The starting design was a helical minibinder of 91 residues, modelled against a Por secretion system C-terminal sorting domain-containing protein from Kryptobacter tengchongensis. All structures and binding outcomes here were computed, not measured.

Target sequence: MTPVVTSIKDQKSEIFPKDFEINVYPNPFNSTTNINVFLPIDSFLKIEIYNLLGQKIHNLVDEKLTQGSHKFLFSPGAIASGVYILKVEVTSKDEKNLKLMRKIVLIK

Starting design: PTLAEEIADAAIEAIEEAGGNMSMTSAAVALTMAILYYGGGKFNEMSDRELRDFLEELRNLVDERMEDDELRAIAVSALNSQIAELDRYLQ

The predicted pose of the binder on its target:
Amino acid sequence: MTPVVTSIKDQKSEIFPKDFEINVYPNPFNSTTNINVFLPIDSFLKIEIYNLLGQKIHNLVDEKLTQGSHKFLFSPGAIASGVYILKVEVTSKDEKNLKLMRKIVLIK
Amino acid sequence: PTLAEEIADAAIEAIEEAGGNMSMTSAAVALTMAILYYGGGKFNEMSDRELRDFLEELRNLVDERMEDDELRAIAVSALNSQIAELDRYLQ
């Protein structure tokens, strides 16, 4: 499901995302997918891609980011069609480390 | 408990909780997610042989500890498939 972006130009209403959010779309994907991330607080974000043997095949994100929405494009290139795991780690000064994982499916 | 025991127990719990129409692929996903969650950077430094040996240990634990016969067979088959793929590399 694609996130809905609300206009905030002239309004004081707030969308209250209380927690970290991640959305990967499309999934399955043919060549390219979008990884959309919401950070509730400034955080260090690490996103890695693993095969089903647990071997790391990509480092996609490894950087400090500000609070808010971030979009990353994933185009793995020359890897085989199959099931992969997206591993996400979020580290902030004021929160415990968050780890989560998502299944992503490449169908070329 | 050892790292392998923690990973096995977490994977077993995830597979049993999902239940139902478990596939080998879904079991492989659960097993690999447990490895990545609890193992952290340790697994980034493993050689293919070390990973293979770890997967054998994990398979033995799953076979020993998983109570549901059908789900256990699926999980063991997933691990056997992963081990076989690594054996192909190690030739």

Binder helix 2 lay across the target's strands, where Thr32, Met33, Leu36 and Tyr37 covered a largely nonpolar patch around target Tyr50, Ile85 and Met101. Binder Asn44, in helix 3, hydrogen-bonded to target Tyr50, while helices 4 and 5 met the target loop carrying Leu52, Leu53 and Gln55. Every replacement below was made in the binder.

The first variant, p.Met33Ile, changed a helix 2 residue that rested against target Ile85, Met101 and Arg102. Predicted binding was reduced, and the starting design was retained. The variant could not be placed reliably, so it is only a conjecture that branched isoleucine lacked methionine's reach and flexibility.

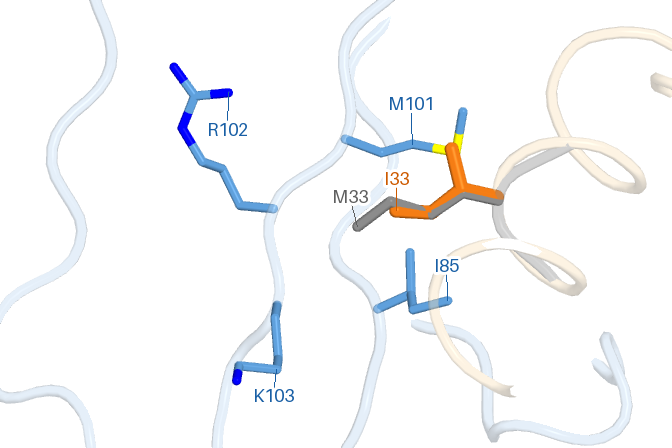
The p.Met33Ile variant is laid onto the earlier pose beside target Ile85, Met101, Arg102 and Lys103, with the old side chain gray, the new one orange and target residues blue. The close-ups each come from a single predicted structure, whose polar contacts are dashed; the text goes by what most predictions agree on, which may be fewer bonds.

In helix 5, p.Tyr89Arg replaced a tyrosine that only grazed target Leu53 and Gln55. This variant was a far better predicted binder and became the best design so far. Arg89 hydrogen-bonded to target Gln55 and the pose shifted: binder Met33 reached target Val5 and binder Leu51 reached Gln55, while binder Glu85 left Leu53. A long, flexible hydrogen-bond donor probably suited the glutamine better, though the repositioning may also have contributed.

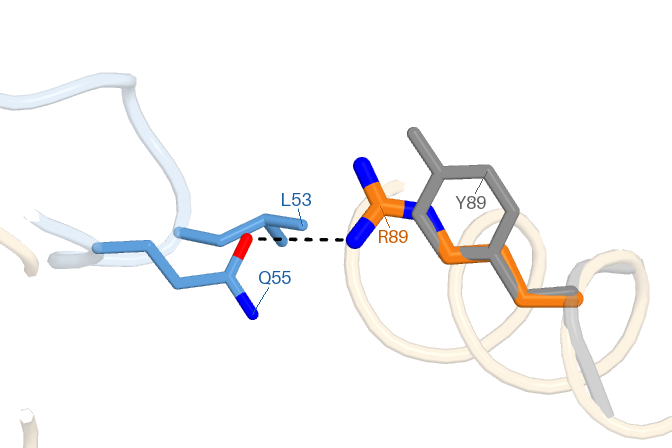
For p.Tyr89Arg, the old binder is laid onto the new pose beside target Leu53 and Gln55.

Next came p.Glu13Met/p.Ala30His/p.Leu36Asp. Glu13 in helix 1 brushed target Met1, and Ala30 in helix 2 had no stable contact. Leu36 lay against target Tyr50, Gly54, Ile85 and Met101, with a backbone hydrogen bond to Lys87. The combination was predicted to diminish binding greatly and was dropped. No dependable pose emerged. Burying a charged aspartate in the nonpolar patch is a plausible cause, but none of the replacements was tested alone.

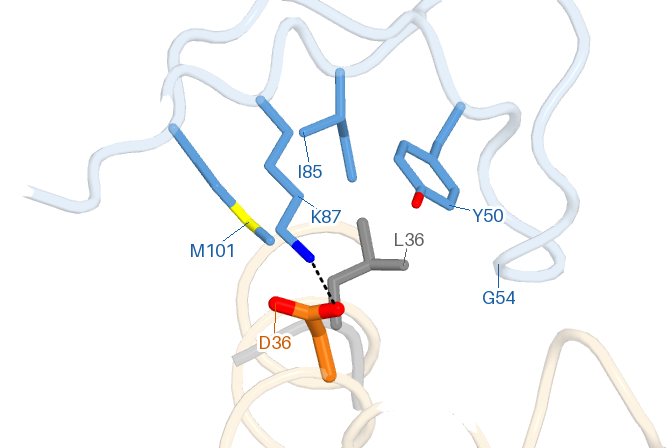
The p.Leu36Asp replacement is shown with target Tyr50, Gly54, Ile85, Lys87 and Met101.

With p.Ser26Asp, an acid replaced a helix 2 serine that had no lasting target contact. Predicted binding improved, and the replacement was carried forward. Asp26 made glancing contact with target Lys103, and binder Thr25 settled against target Val83. Attraction between the opposite charges likely helped seat this end of the helix.

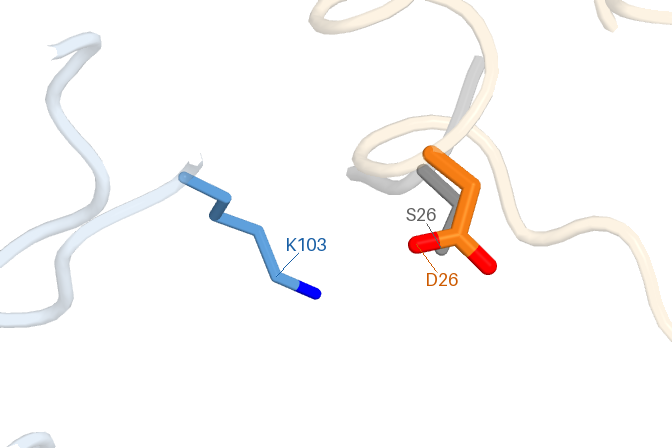
The p.Ser26Asp replacement appears beside target Lys103.

Variant p.Met33Asp put the same acid where methionine met target Ile85, Met101 and Arg102. It underperformed in silico and was set aside. Asp33 kept only Met101, and binder Thr25 lost target Val83. A short, charged side chain presumably covered this surface poorly.

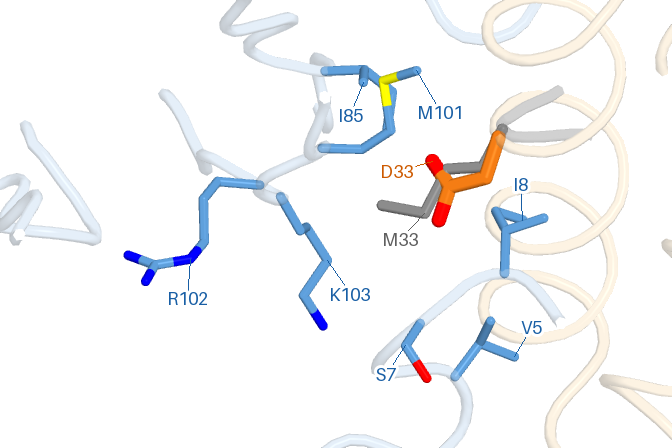
Target residues around p.Met33Asp include Ile85, Met101 and Arg102.

In helix 4, p.Leu55Ile exchanged a leucine with no consistent target contact for its isomer. Predicted binding was essentially unchanged, so leucine stayed. Ile55 merely skimmed target Leu53, apparently too lightly to matter.

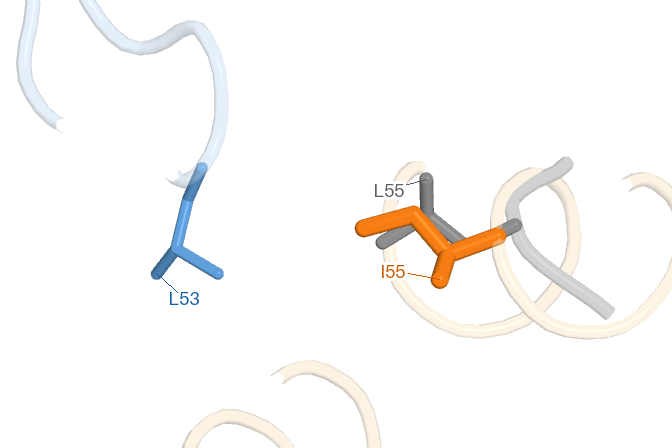
The p.Leu55Ile replacement is drawn with target Leu53.

Variant p.Met33Leu offered leucine in place of the methionine lying on target Ile85, Met101 and Arg102. It was a poorer predicted binder than the best design so far. In a shifted pose, Leu33 touched target Val4, Val5, Ile85 and Met101 but not Arg102, while binder Thr25 and Thr32 lost target Val83 and Ile85, respectively. Accommodating a branched side chain may have unsettled the rest of the helix.

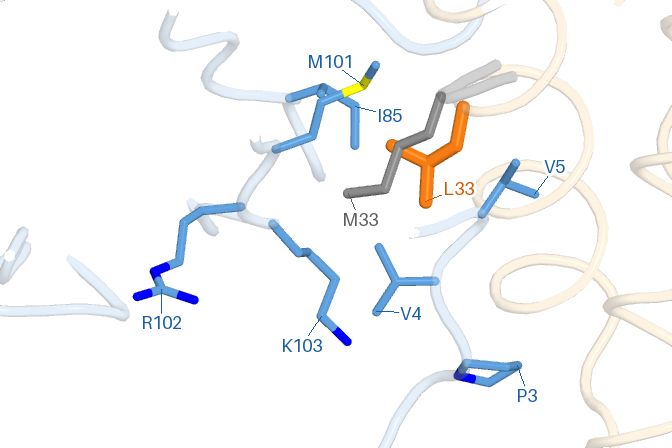
The view of p.Met33Leu includes target Val4, Val5, Ile85, Met101 and Arg102.

The replacement p.Leu51Tyr enlarged a helix 4 residue that leaned on target Leu53 and Gln55. Predicted binding held about level, and the variant was not adopted. Tyr51 lay against Leu53 and hydrogen-bonded to its backbone, but the pose moved and binder Asp48 lost its hydrogen bond to target Gln55. The gain and loss may have cancelled.

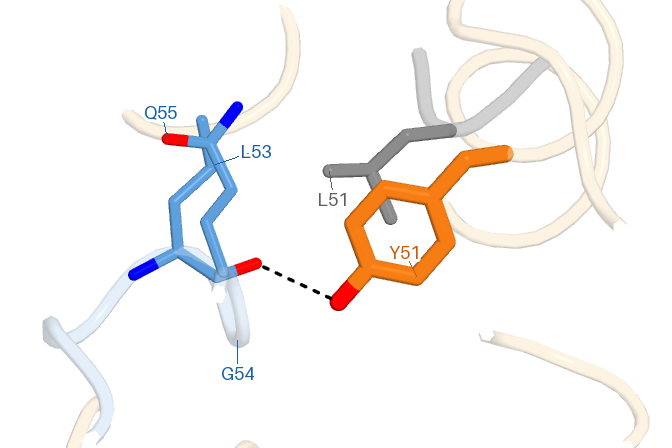
Target Leu53, Gly54 and Gln55 accompany p.Leu51Tyr.

With p.Met33Lys, a long, positively charged side chain replaced the methionine contacting target Ile85, Met101 and Arg102. The change was predicted to diminish binding, so methionine remained. Lys33 retained only Met101, although binder Ala14 gained target Ile8. Lysine is unbranched like methionine, but its charge was probably unwelcome on a nonpolar patch bordered by basic residues.

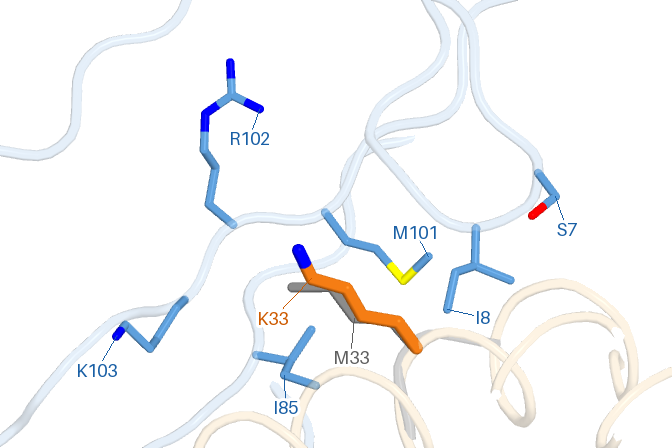
The p.Met33Lys replacement is shown near target Ile8, Ile85, Met101 and Arg102.

Variant p.Glu13Arg/p.Ile35Met/p.Leu51Ile spanned helices 1, 2 and 4. Glu13 and Ile35 had no persistent target contact, whereas Leu51 touched target Leu53 and Gln55. It outperformed the best design so far in silico, and all three replacements were kept. Arg13 still lacked a stable partner, Met35 brushed target Leu53, and Ile51 kept only Gln55. Binder Val29 also gained target Lys103. A subtle reseating may explain the gain, which cannot be assigned to any one replacement.

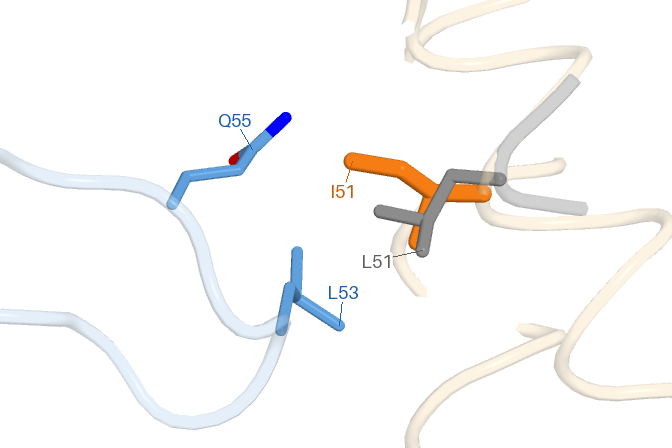
The p.Leu51Ile replacement appears with target Leu53 and Gln55.

In helix 2, p.Tyr37Glu replaced a tyrosine that lay on target Lys99 and Met101 and made a backbone hydrogen bond to Lys99. Predicted binding was about the same, and tyrosine stayed. Glu37 kept only a faint contact with Met101. The contacts do not explain why this loss was tolerated.

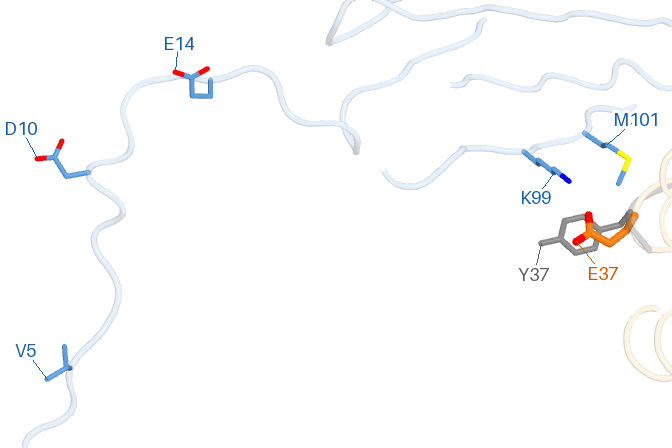
Target Val5, Asp10, Glu14, Lys99 and Met101 are drawn around p.Tyr37Glu.

That replacement recurred in p.Tyr37Glu/p.Ile51Leu/p.Ala73Glu. Beforehand, Tyr37 engaged target Lys99 and Met101, Ile51 touched target Gln55, and Ala73 in helix 5 had no regular partner. The variant roughly matched the best design so far in silico and did not displace it. Glu37 again grazed Met101, Leu51 touched target Leu53 as well as Gln55, and Glu73 found no stable contact. This suggests that Ile51 alone did not account for the earlier gain, though effects could have offset one another.

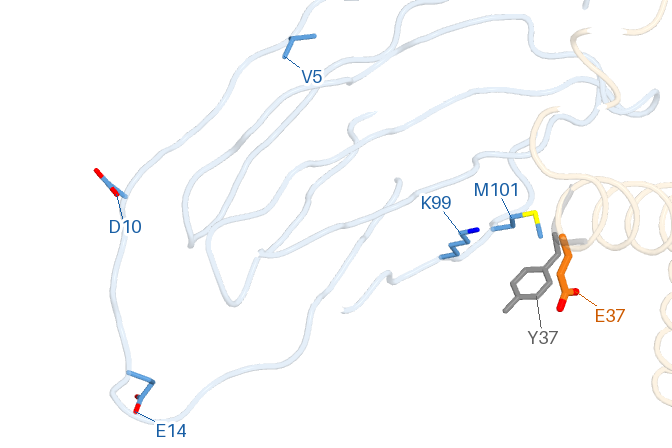
The p.Tyr37Glu part of this combination is shown with target Val5, Asp10, Glu14, Lys99 and Met101.

Variant p.Gln82Met altered a helix 5 glutamine that hydrogen-bonded to the backbone of target Leu52 and rested on Leu53. There was little change in predicted binding, and glutamine was retained. Met82 kept the Leu53 contact without the hydrogen bond, suggesting that nonpolar contact could suffice here.

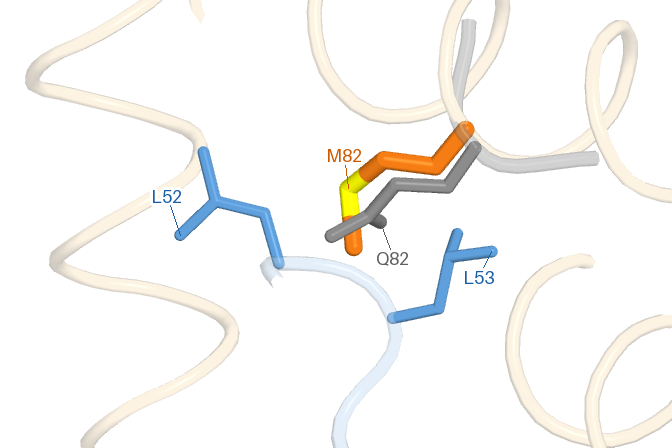
The p.Gln82Met replacement is seen beside target Leu52 and Leu53.

With p.Gln82Leu, the same glutamine, bonded to target Leu52 and touching Leu53, gave way to a branched hydrophobic residue. Predicted binding again stayed level, leaving the best design so far in place. Leu82 contacted both target leucines, while binder Val29 lost Leu52. The new packing perhaps balanced the losses.

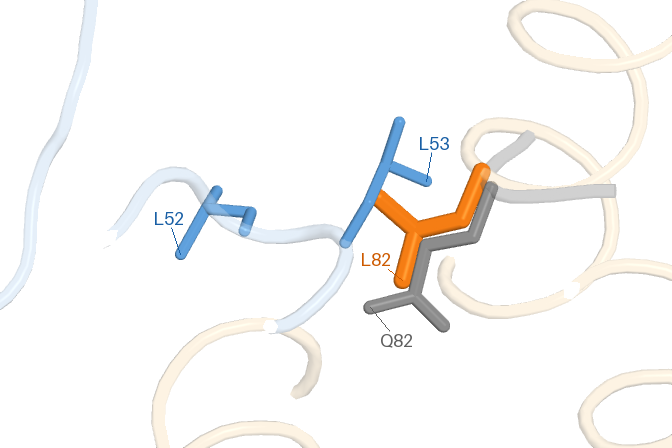
Target Leu52 and Leu53 are shown with p.Gln82Leu.

Variant p.Asp26Tyr/p.Thr32Ile/p.Gln82Thr changed three polar residues. Asp26 by now formed a salt bridge with target Lys103. Thr32 and Gln82 both hydrogen-bonded to the backbone of target Leu52, with Thr32 resting on Leu52 and Ile85, and Gln82 on Leu53. Predicted binding was sharply reduced, and the variant was discarded. Tyr26 only skimmed target Val4 and Val5, Ile32 lay along target Leu52, Leu53 and Gly54, and Thr82 scarcely reached the two leucines. Binder Tyr37 and Asn44 gained packing against target Lys9 and Tyr50, but binder Thr25, Val29 and Leu36 lost target Val83, Leu52 and Gly54, respectively. Losing the salt bridge and both hydrogen bonds together was probably costly, though each replacement's share is unknown.

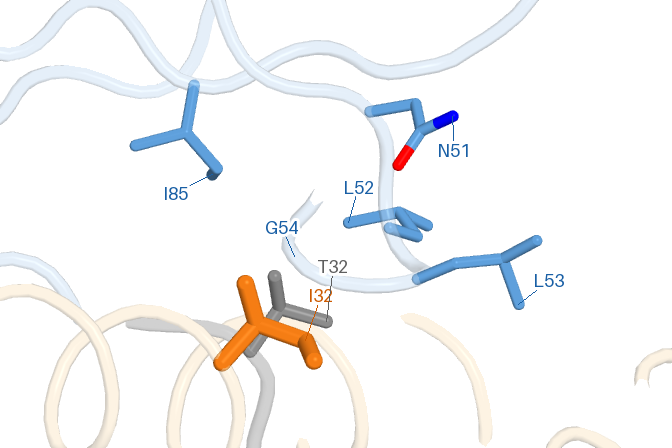
The p.Thr32Ile replacement is drawn with target Asn51, Leu52, Leu53, Gly54 and Ile85.

In helix 4, p.Asp48Thr replaced an aspartate that hydrogen-bonded to target Gln55. The result was a poorer predicted binder, so aspartate stayed. Thr48 made no lasting contact, and binder Asn44 lost its contact with target Lys56. Threonine was probably too short to maintain the bond.

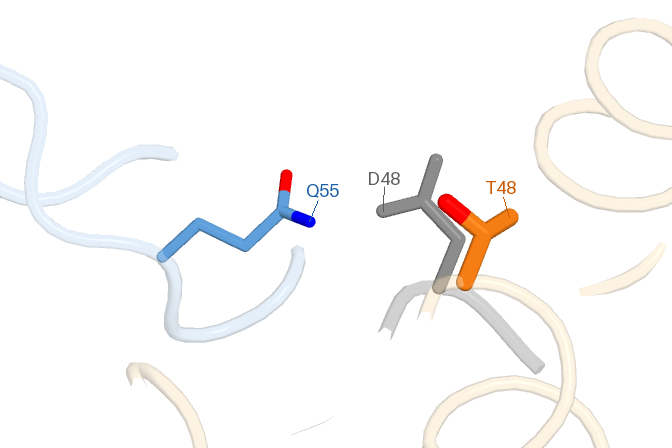
The p.Asp48Thr replacement appears beside target Gln55.

The best design overall carried p.Glu13Arg/p.Ser26Asp/p.Ile35Met/p.Leu51Ile/p.Tyr89Arg. It was a far better predicted binder than the start, and its interface was modelled with confidence.

Final design: PTLAEEIADAAIRAIEEAGGNMSMTDAAVALTMAMLYYGGGKFNEMSDREIRDFLEELRNLVDERMEDDELRAIAVSALNSQIAELDRRLQ

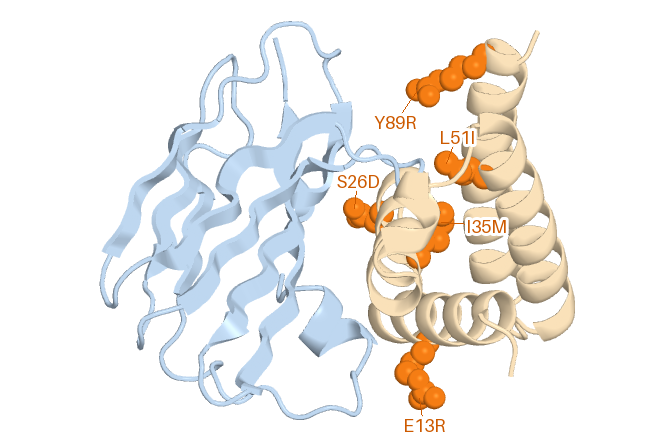
The whole final complex is shown with the target pale blue, the binder pale orange and side chains that differ from the start as orange spheres.

Against this target, the predictions favored a nonpolar center with polar partners at its edges. Over target Ile85 and Met101, they preferred flexible, uncharged methionine at binder position 33, with Leu36 alongside. At the edges they favored aspartate at 26 facing target Lys103, and aspartate at 48 and arginine at 89 bonding to target Gln55. Binder Thr32 and Leu86 held the target's Leu52 and Leu53 loop, although Leu86 was never varied. Positions 37, 51, 55 and 82 tolerated the alternatives tried, apart from threonine at 82, which was never isolated. The predictions argued against branched or charged residues at 33 and threonine at 48 and, on the evidence of combined replacements only, against placing an acid at 36 or removing the polar contacts at 26, 32 and 82 together.